The starting design is a helical minibinder that sits against the strands and a neighbouring helix of its target, a putative acetyltransferase from Gammaproteobacteria. All structures and outcomes here come from computation, not measurement.

Target: MIRKATPADLPALLDIWLEATQQAHDFIEPSFWEGKFEDMRDHYLPSADVWLYERDGRPLGFFALQEHILAALFVSPSEHGQGIGSALLEKARSMTDGLELSVYERNSEAVAFYQKHGFCQIDLRTDQRAGHVELVMLDCTQMDGAERRAADREAVELMQPG

Starting design: MKKLDEFLEEIKENGYQFRSIFEKYPEINEVSEEELLAFVDENKDLFPPDILPDLRYYIKYHYRRKR

In silico complex, binder last:
């Protein structure tokens, strides 16, 4: 079940974030993320539109939106492979057009996840603080649903030459 | 136009940096969305084939945000 986060959820979300981000970013020292904990707690999460996936009252993942920017999407590592990330992404897609995000190039699982869900790279940049390349990705599926359906009809017609 | 040729070369060399490329060639904004898409279609064999659907999406996204 996906619901809007409240301030009472913040400790659970920080635990999810820190565990997940350190595991996903094994090419970056864990202390880098620990150094961001206070900013996440005091500024980033409180100022974002945060929604979480819970099961039996326990948060298992969340995302944070800042306008059309998907600033965070994390799932507890123990809960990977259960469709939670996909469900959170679909909720975020329903809330805004043209979702945009950044993801480290070396986080190959996240890159593959977003590519599988129709995101395409639109830029790249070096994160000066971490010293690693980030990809800027755009949700390329939300603006052309009618075009995709039209292309599907053409493909069917070509398969039935008559 | 000479700037469209440079744009083409930049996409061939540095594709998937669309935002940075569009910023490098602000003259592209003087061309309409429809004209730029036609340019891409007329020259589709000169672009890496994997990039074309994504480039077309970015063009539409770019002009939509400019409104």
């Amino acid at each position: 079940m996906i619901r809007k986060a409240t301030p009472a959820d913040l400790p659970a979300l920080l635990d999810i974030w820190l565990e997940a981000t350190q595991q996903a970013h094994d090419f970056i020292e864990p202390s880098f993320w620990e150094g961001k904990f206070e900013d996440m707690r005091d500024h980033y999460l409180p100022s974002a539109d945060v929604w979480l996936y819970e099961r039996d009252g326990r948060p298992l993942g969340f995302f944070a939106l800042q306008e059309h920017i998907l600033a965070a999407l994390f799932v507890s590592p123990s809960e990977h492979g259960q469709g939670i990330g996909s469900a959170l992404l679909e909720k975020a897609r329903s809330m805004t057009d043209g979702l945009e995000l950044s993801v480290y190039e070396r986080n190959s699982e996240a890159v593959a996840f977003y590519q599988k869900h129709g995101f395409c790279q639109i830029d790249l940049r070096t994160d000066q603080r971490a010293g690693h390349v980030e990809l800027v990705m755009l949700d390329c599926t939300q603006m052309d649903g009618a075009e995709r359906r039209a292309a599907d009809r053409e493909a069917v017609e070509l398969m039935q030459p008559g | 136009m000479k700037k469209l040729d440079e744009f083409l070369e930049e996409i061939k060399e540095n594709g998937y940096q669309f935002r940075s490329i569009f910023e490098k060639y602000p003259e592209i904004n003087e061309v309409s969305e429809e004209e730029l898409l036609a340019f891409v279609d007329e020259n589709k064999d000169l672009f890496p084939p994997d990039i074309l659907p994504d480039l077309r999406y970015y063009i539409k996204y770019h002009y939509r945000r400019k409104r």

Binder residues 16 to 20 follow the target strand from Q121 to L124, while the binder's last helix presents D54, Y57, Y58, K60, Y61 and R64. Throughout, residues numbered 68 or higher are the target's, and the rest are the binder's. Each design is made from the incumbent, the best so far.

Binder Y57 lies against target C140 and D144 and hydrogen-bonds to the C140 backbone. In the model, does Y57I tighten or loosen the complex? It tightens it greatly, and this design becomes the incumbent. I57 gives up the hydrogen bond but also reaches M143, suggesting that a compact, branched hydrocarbon suits this sulfur-rich patch.

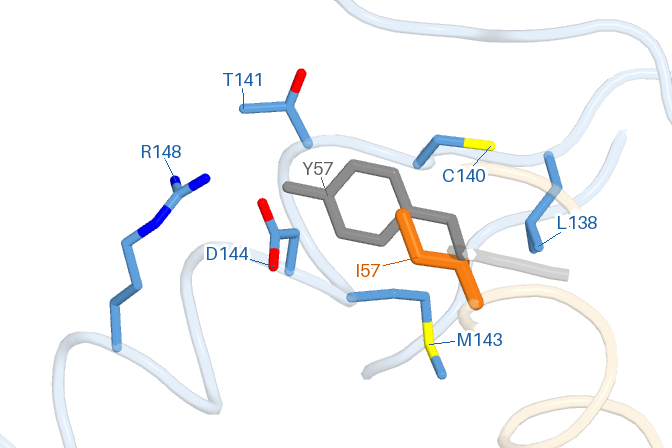
Y57I beside C140, M143 and D144, with the old side chain gray, the new one orange and target residues blue. Throughout, dashed lines are the polar contacts of just the one model drawn; the discussion ignores those that don't recur across predictions.

Y61 hydrogen-bonds to H68 and E100 and rests on L138, while R64 touches M143. Does Y61S with R64K retain less predicted affinity than the incumbent? Yes, far less. S61 only grazes L138, K64 only grazes D97, and I57 leaves M143. Serine is probably too short to replace tyrosine.

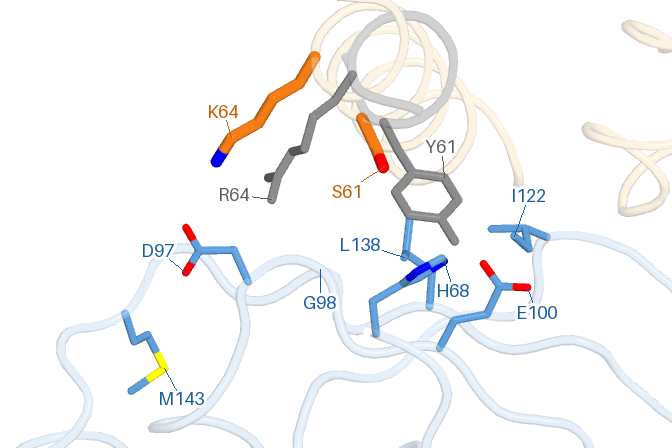
Y61S and R64K near H68, D97, E100 and L138.

Would Y58E with Y61M, replacing the rings that meet I122 and the H68/E100 pair respectively, make a stronger or weaker candidate? Far weaker, the model predicts. No reliable placement emerges, so contacts cannot explain the loss.

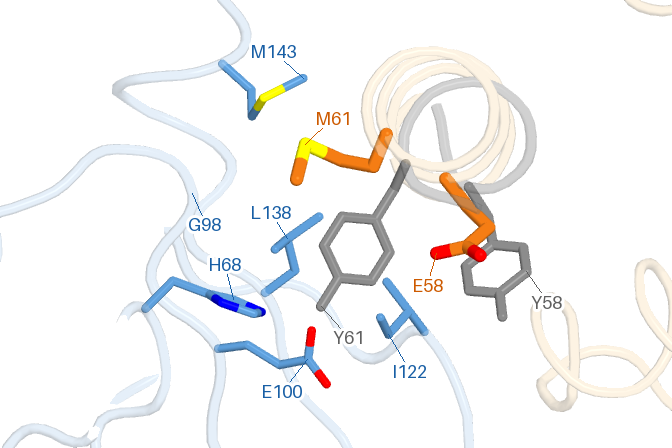
Y58E and Y61M near H68, E100 and I122.

D54 sits against C120, and R64 against M143. Does D54V with R64K tighten or loosen the modelled complex? It tightens it, and both edits are kept. V54 stays on C120, while K64 forms a salt bridge with D97 in a target loop. Either the nonpolar neighbour for cysteine or the new charge pair could be responsible.

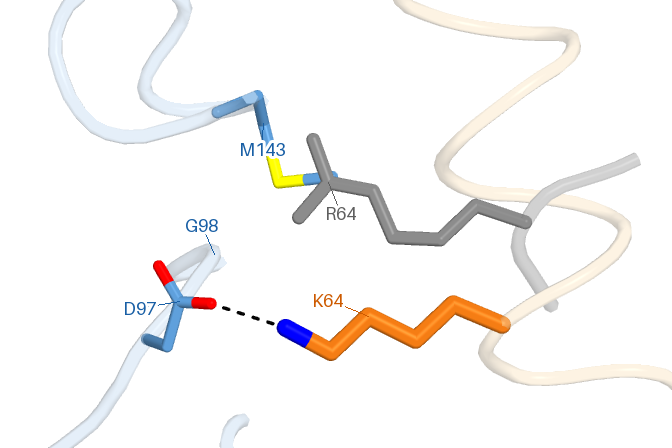
R64K near D97, G98 and M143.

F18 meets I122 through both backbone and side chain, and Y61 bonds to H68 and E100. Does F18R with Y61W retain less predicted affinity? Yes, far less. The model cannot place the binder with confidence. A charge beside I122 or an oversized ring might be at fault, but no contacts confirm this.

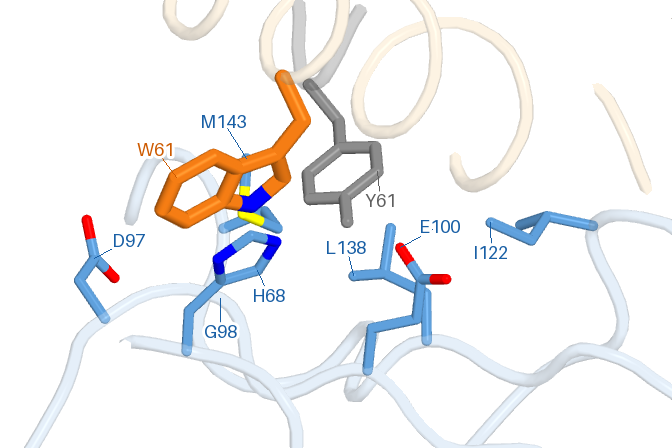
Y61W laid onto the earlier design's pose, near H68, E100 and L138.

R19 forms a salt bridge with E100 and lies along I122 and D123; P53 has no lasting target contact. Would R19Q with P53M be a stronger or weaker candidate? Neither; it is predicted to be about equivalent, so the incumbent stays. Q19 loses the bridge but keeps the backbone bond to I122, suggesting the charge is dispensable.

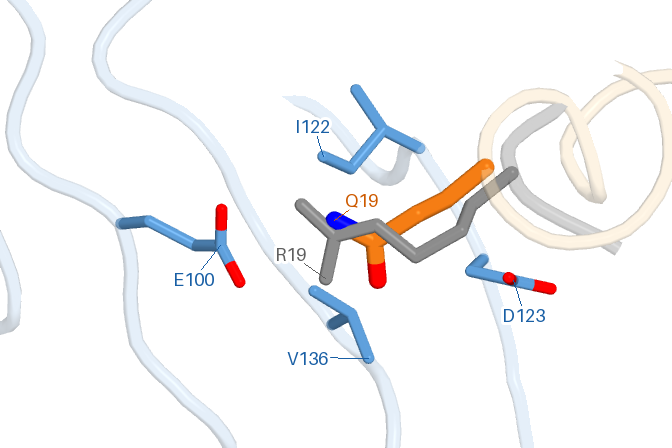
R19Q near E100, I122 and D123.

Neither I51 nor P53, in the last helix, steadily touches the target. Does I51V with P53E tighten or loosen the computed complex? It tightens it, giving a new incumbent. Neither new residue makes steady contact, but binder R65 gains a hydrogen bond to H68. The helix may settle differently.

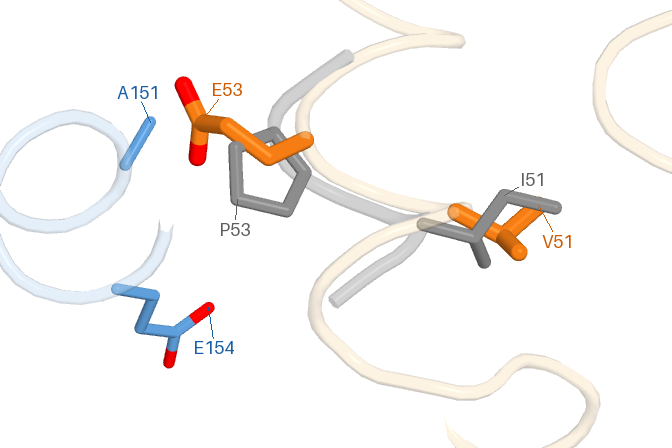
I51V and P53E with target A151 and E154.

G15, in a loop, and N29, in the third helix, also lack steady contacts. Does G15P with N29D retain less predicted affinity? No, it holds more, and both edits carry forward. Neither residue engages the target, so contacts leave the gain unexplained. Proline might stiffen the loop leading into Y16.

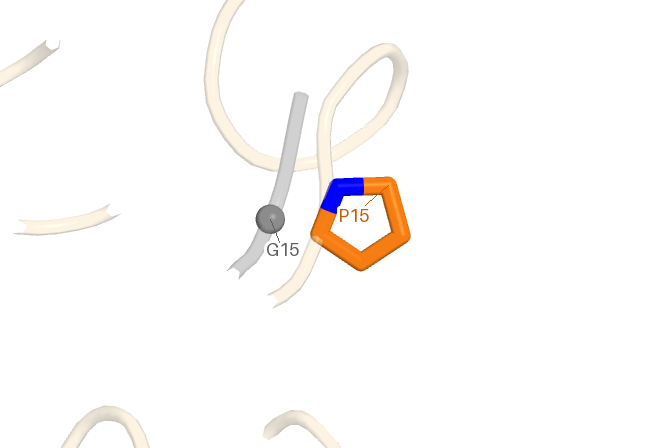
G15P, with no target residue close enough to draw.

Y16 leans on Q121 and bonds through its backbone to Q121 and D123; I57 covers C140 and M143. Would Y16R with I57L be a stronger or weaker candidate? Weaker, by prediction. R16 keeps those contacts, but L57 misses M143 and Y61 sits less closely on E100. Leucine's different branching may fit less well.

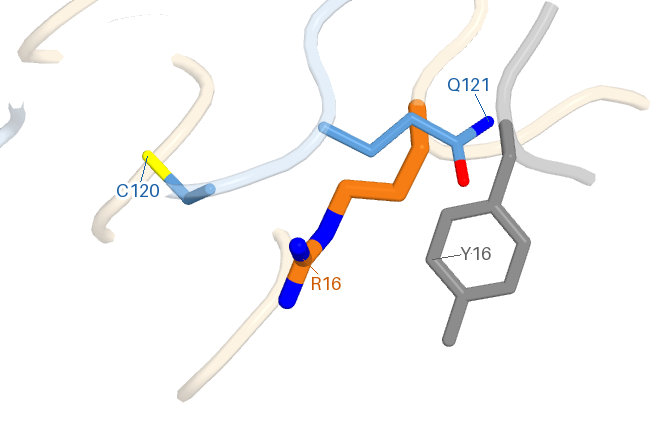
Y16R near C120 and Q121.

F18 rests on I122, while Y61 spans H68, E100, L138 and M143. Does F18L with Y61I tighten or loosen the modelled complex? It loosens it greatly. L18 keeps only its backbone bond, and I61 merely brushes G98. New contacts, including a salt bridge from R65 to E100, apparently cannot make up for the lost rings.

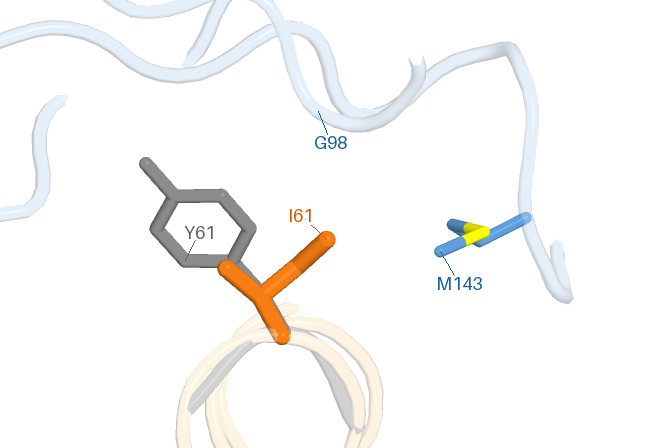
Y61I near G98 and M143, with the old binder laid onto the new pose.

V54 touches C120, and K64 pairs with D97. Does V54P with K64M retain less computed affinity? Yes, it retains less. P54 scarcely reaches C120, M64 lies against D97 and M143 without a salt bridge, and R65 loses a bond to the D97 backbone. Proline may disturb the helix, and the missing charge may also count.

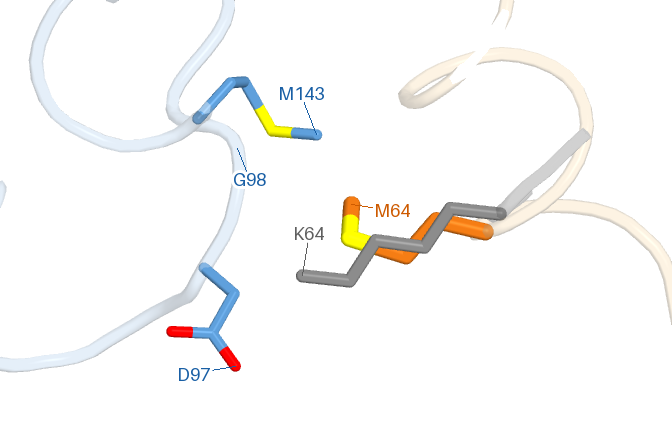
K64M near D97, G98 and M143.

S20 hydrogen-bonds to D123 through backbone and side chain; K44, in the fourth helix, has no steady target partner. Would S20T with K44S be a stronger or weaker candidate? Neither; the prediction is about level, and the incumbent stands. T20 bonds as serine does, presumably because it keeps a hydroxyl.

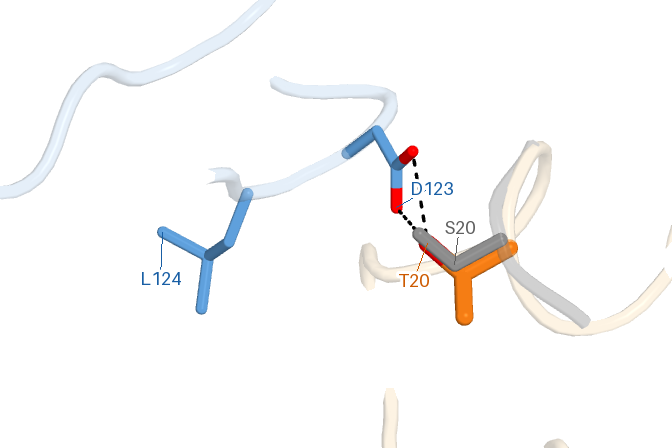
S20T beside D123 and L124.

Y16 and S20 both hydrogen-bond to D123, and Y16 also to Q121. In the model, does Y16Q with S20P tighten or loosen the complex? It loosens it sharply. Both positions still touch the strand, but their hydrogen bonds vanish. Proline, with neither a backbone NH nor a hydroxyl, is a plausible cause, though Y16Q may contribute.

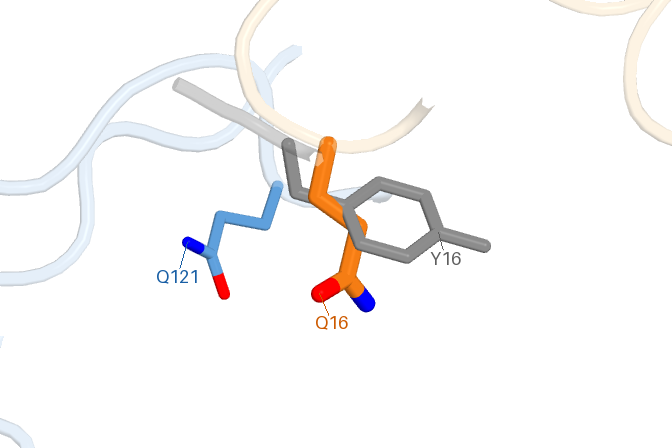
Y16Q beside Q121.

Q17 rests on L124, and K64 pairs with D97. Does Q17V with K64Y retain less predicted affinity? No, about the same, and neither edit is kept. V17 only skims the strand, while Y64 hydrogen-bonds to D97 and touches M143, perhaps offsetting the lost salt bridge.

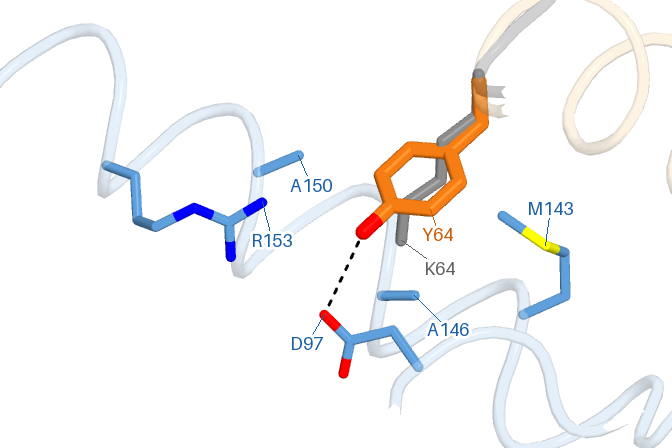
K64Y near D97 and M143, with the old binder laid onto the new pose.

Would R19Q alone, replacing the arginine paired with E100, make a stronger or weaker candidate? Neither; it seems equivalent in the model, so R19 stays. Q19 hydrogen-bonds to E100 and keeps the backbone bond to I122, so a neutral polar residue appears sufficient.

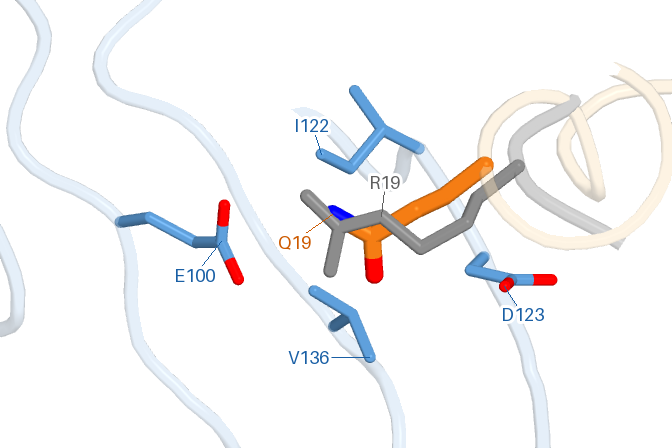
R19Q near E100, I122, D123 and V136.

Y16 lies on Q121, and R19 links E100 with the I122 backbone. Does Y16F with R19Y tighten or loosen the modelled complex? It loosens it. F16 preserves its contacts, while Y19 loses both links and gains a backbone bond to D123. A bulky ring may sit poorly at position 19.

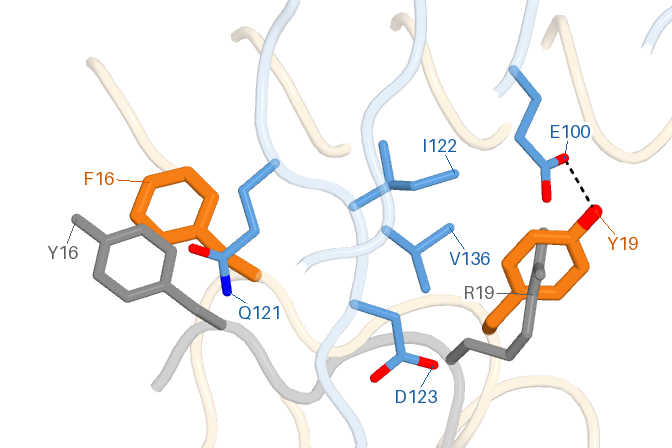
Y16F and R19Y near E100, Q121, I122 and D123.

Does R19Y with V54L, changing the partners of E100 and C120, retain less predicted affinity? Yes, far less. Y19 keeps the I122 backbone bond this time but again misses E100. L54 still touches C120, and R65 loses its bond to the D97 backbone. Added bulk may shift the helix, though contacts hardly explain so large a drop.

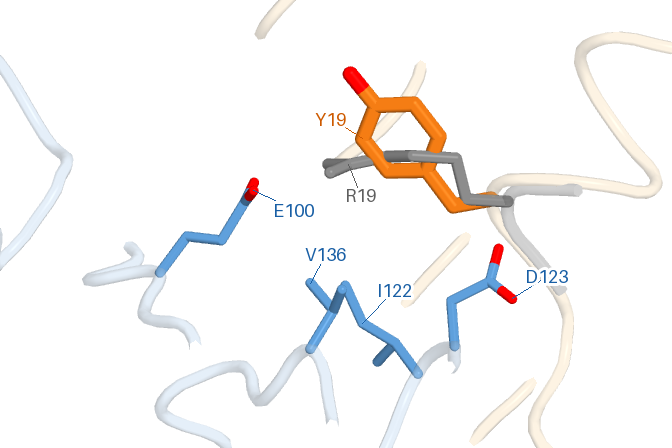
R19Y near E100, I122 and D123.

P15 makes no steady contact, while Y61 hydrogen-bonds to H68 and E100. Would P15G with Y61F be a stronger or weaker candidate? Weaker, the model suggests. F61 touches D97, G98 and L138 without those bonds, and I57 leaves M143. The hydroxyl probably matters, although restoring a flexible glycine could also cost something.

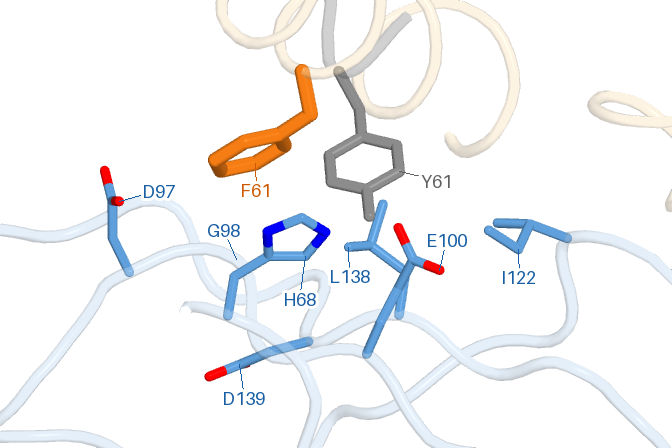
Y61F near H68, D97, G98, E100 and L138.

I57 covers C140 and M143, beside Y61 on H68, E100 and L138. Does I57G with Y61H tighten or loosen the computed complex? It loosens it greatly. G57 has no lasting contact, and H61 keeps only L138. Glycine likely leaves the patch bare and weakens the helix, while histidine lacks tyrosine's reach.

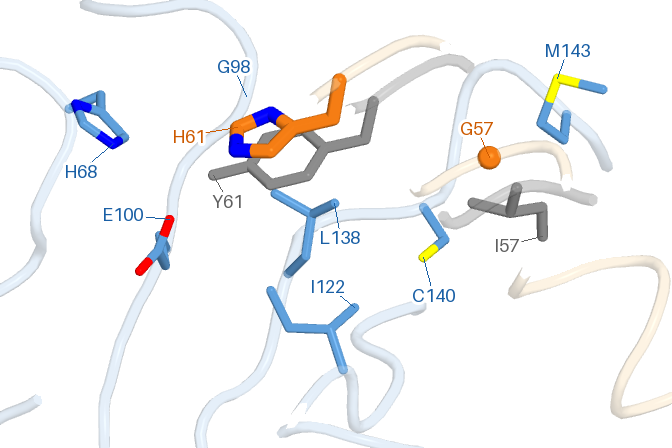
I57G and Y61H near H68, E100, L138, C140 and M143.

The best design carries G15P, N29D, I51V, P53E, D54V, Y57I and R64K. It is predicted to bind far better than the start, with a confidently modelled interface.

Final design: MKKLDEFLEEIKENPYQFRSIFEKYPEIDEVSEEELLAFVDENKDLFPPDVLEVLRIYIKYHYKRKR

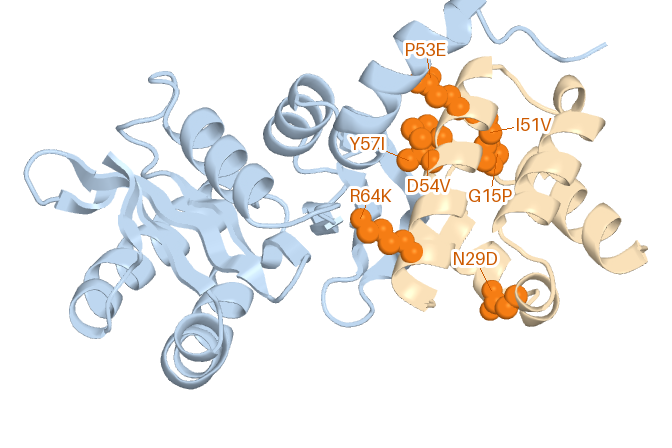
The final complex, with the target pale blue, the binder pale orange and side chains that differ from the start as orange spheres.

The predictions favor a binder that holds this target in two places. Along the Q121 to L124 strand, they favor intact backbone hydrogen bonds from binder residues 16 to 20, with phenylalanine at 18, arginine or glutamine at 19, and serine or threonine at 20. On the binder's last helix, they favor valine at 54 against C120, isoleucine at 57 against C140 and M143, tyrosine at 58 on I122, tyrosine at 61 reaching H68 and E100, and a partner for D97, such as lysine or tyrosine, at 64.

Most edits come in pairs, so individual blame is uncertain. Still, the predictions argue against replacing Y61, putting proline at 20 or 54, placing tyrosine at 19, or stripping the side chain from 57.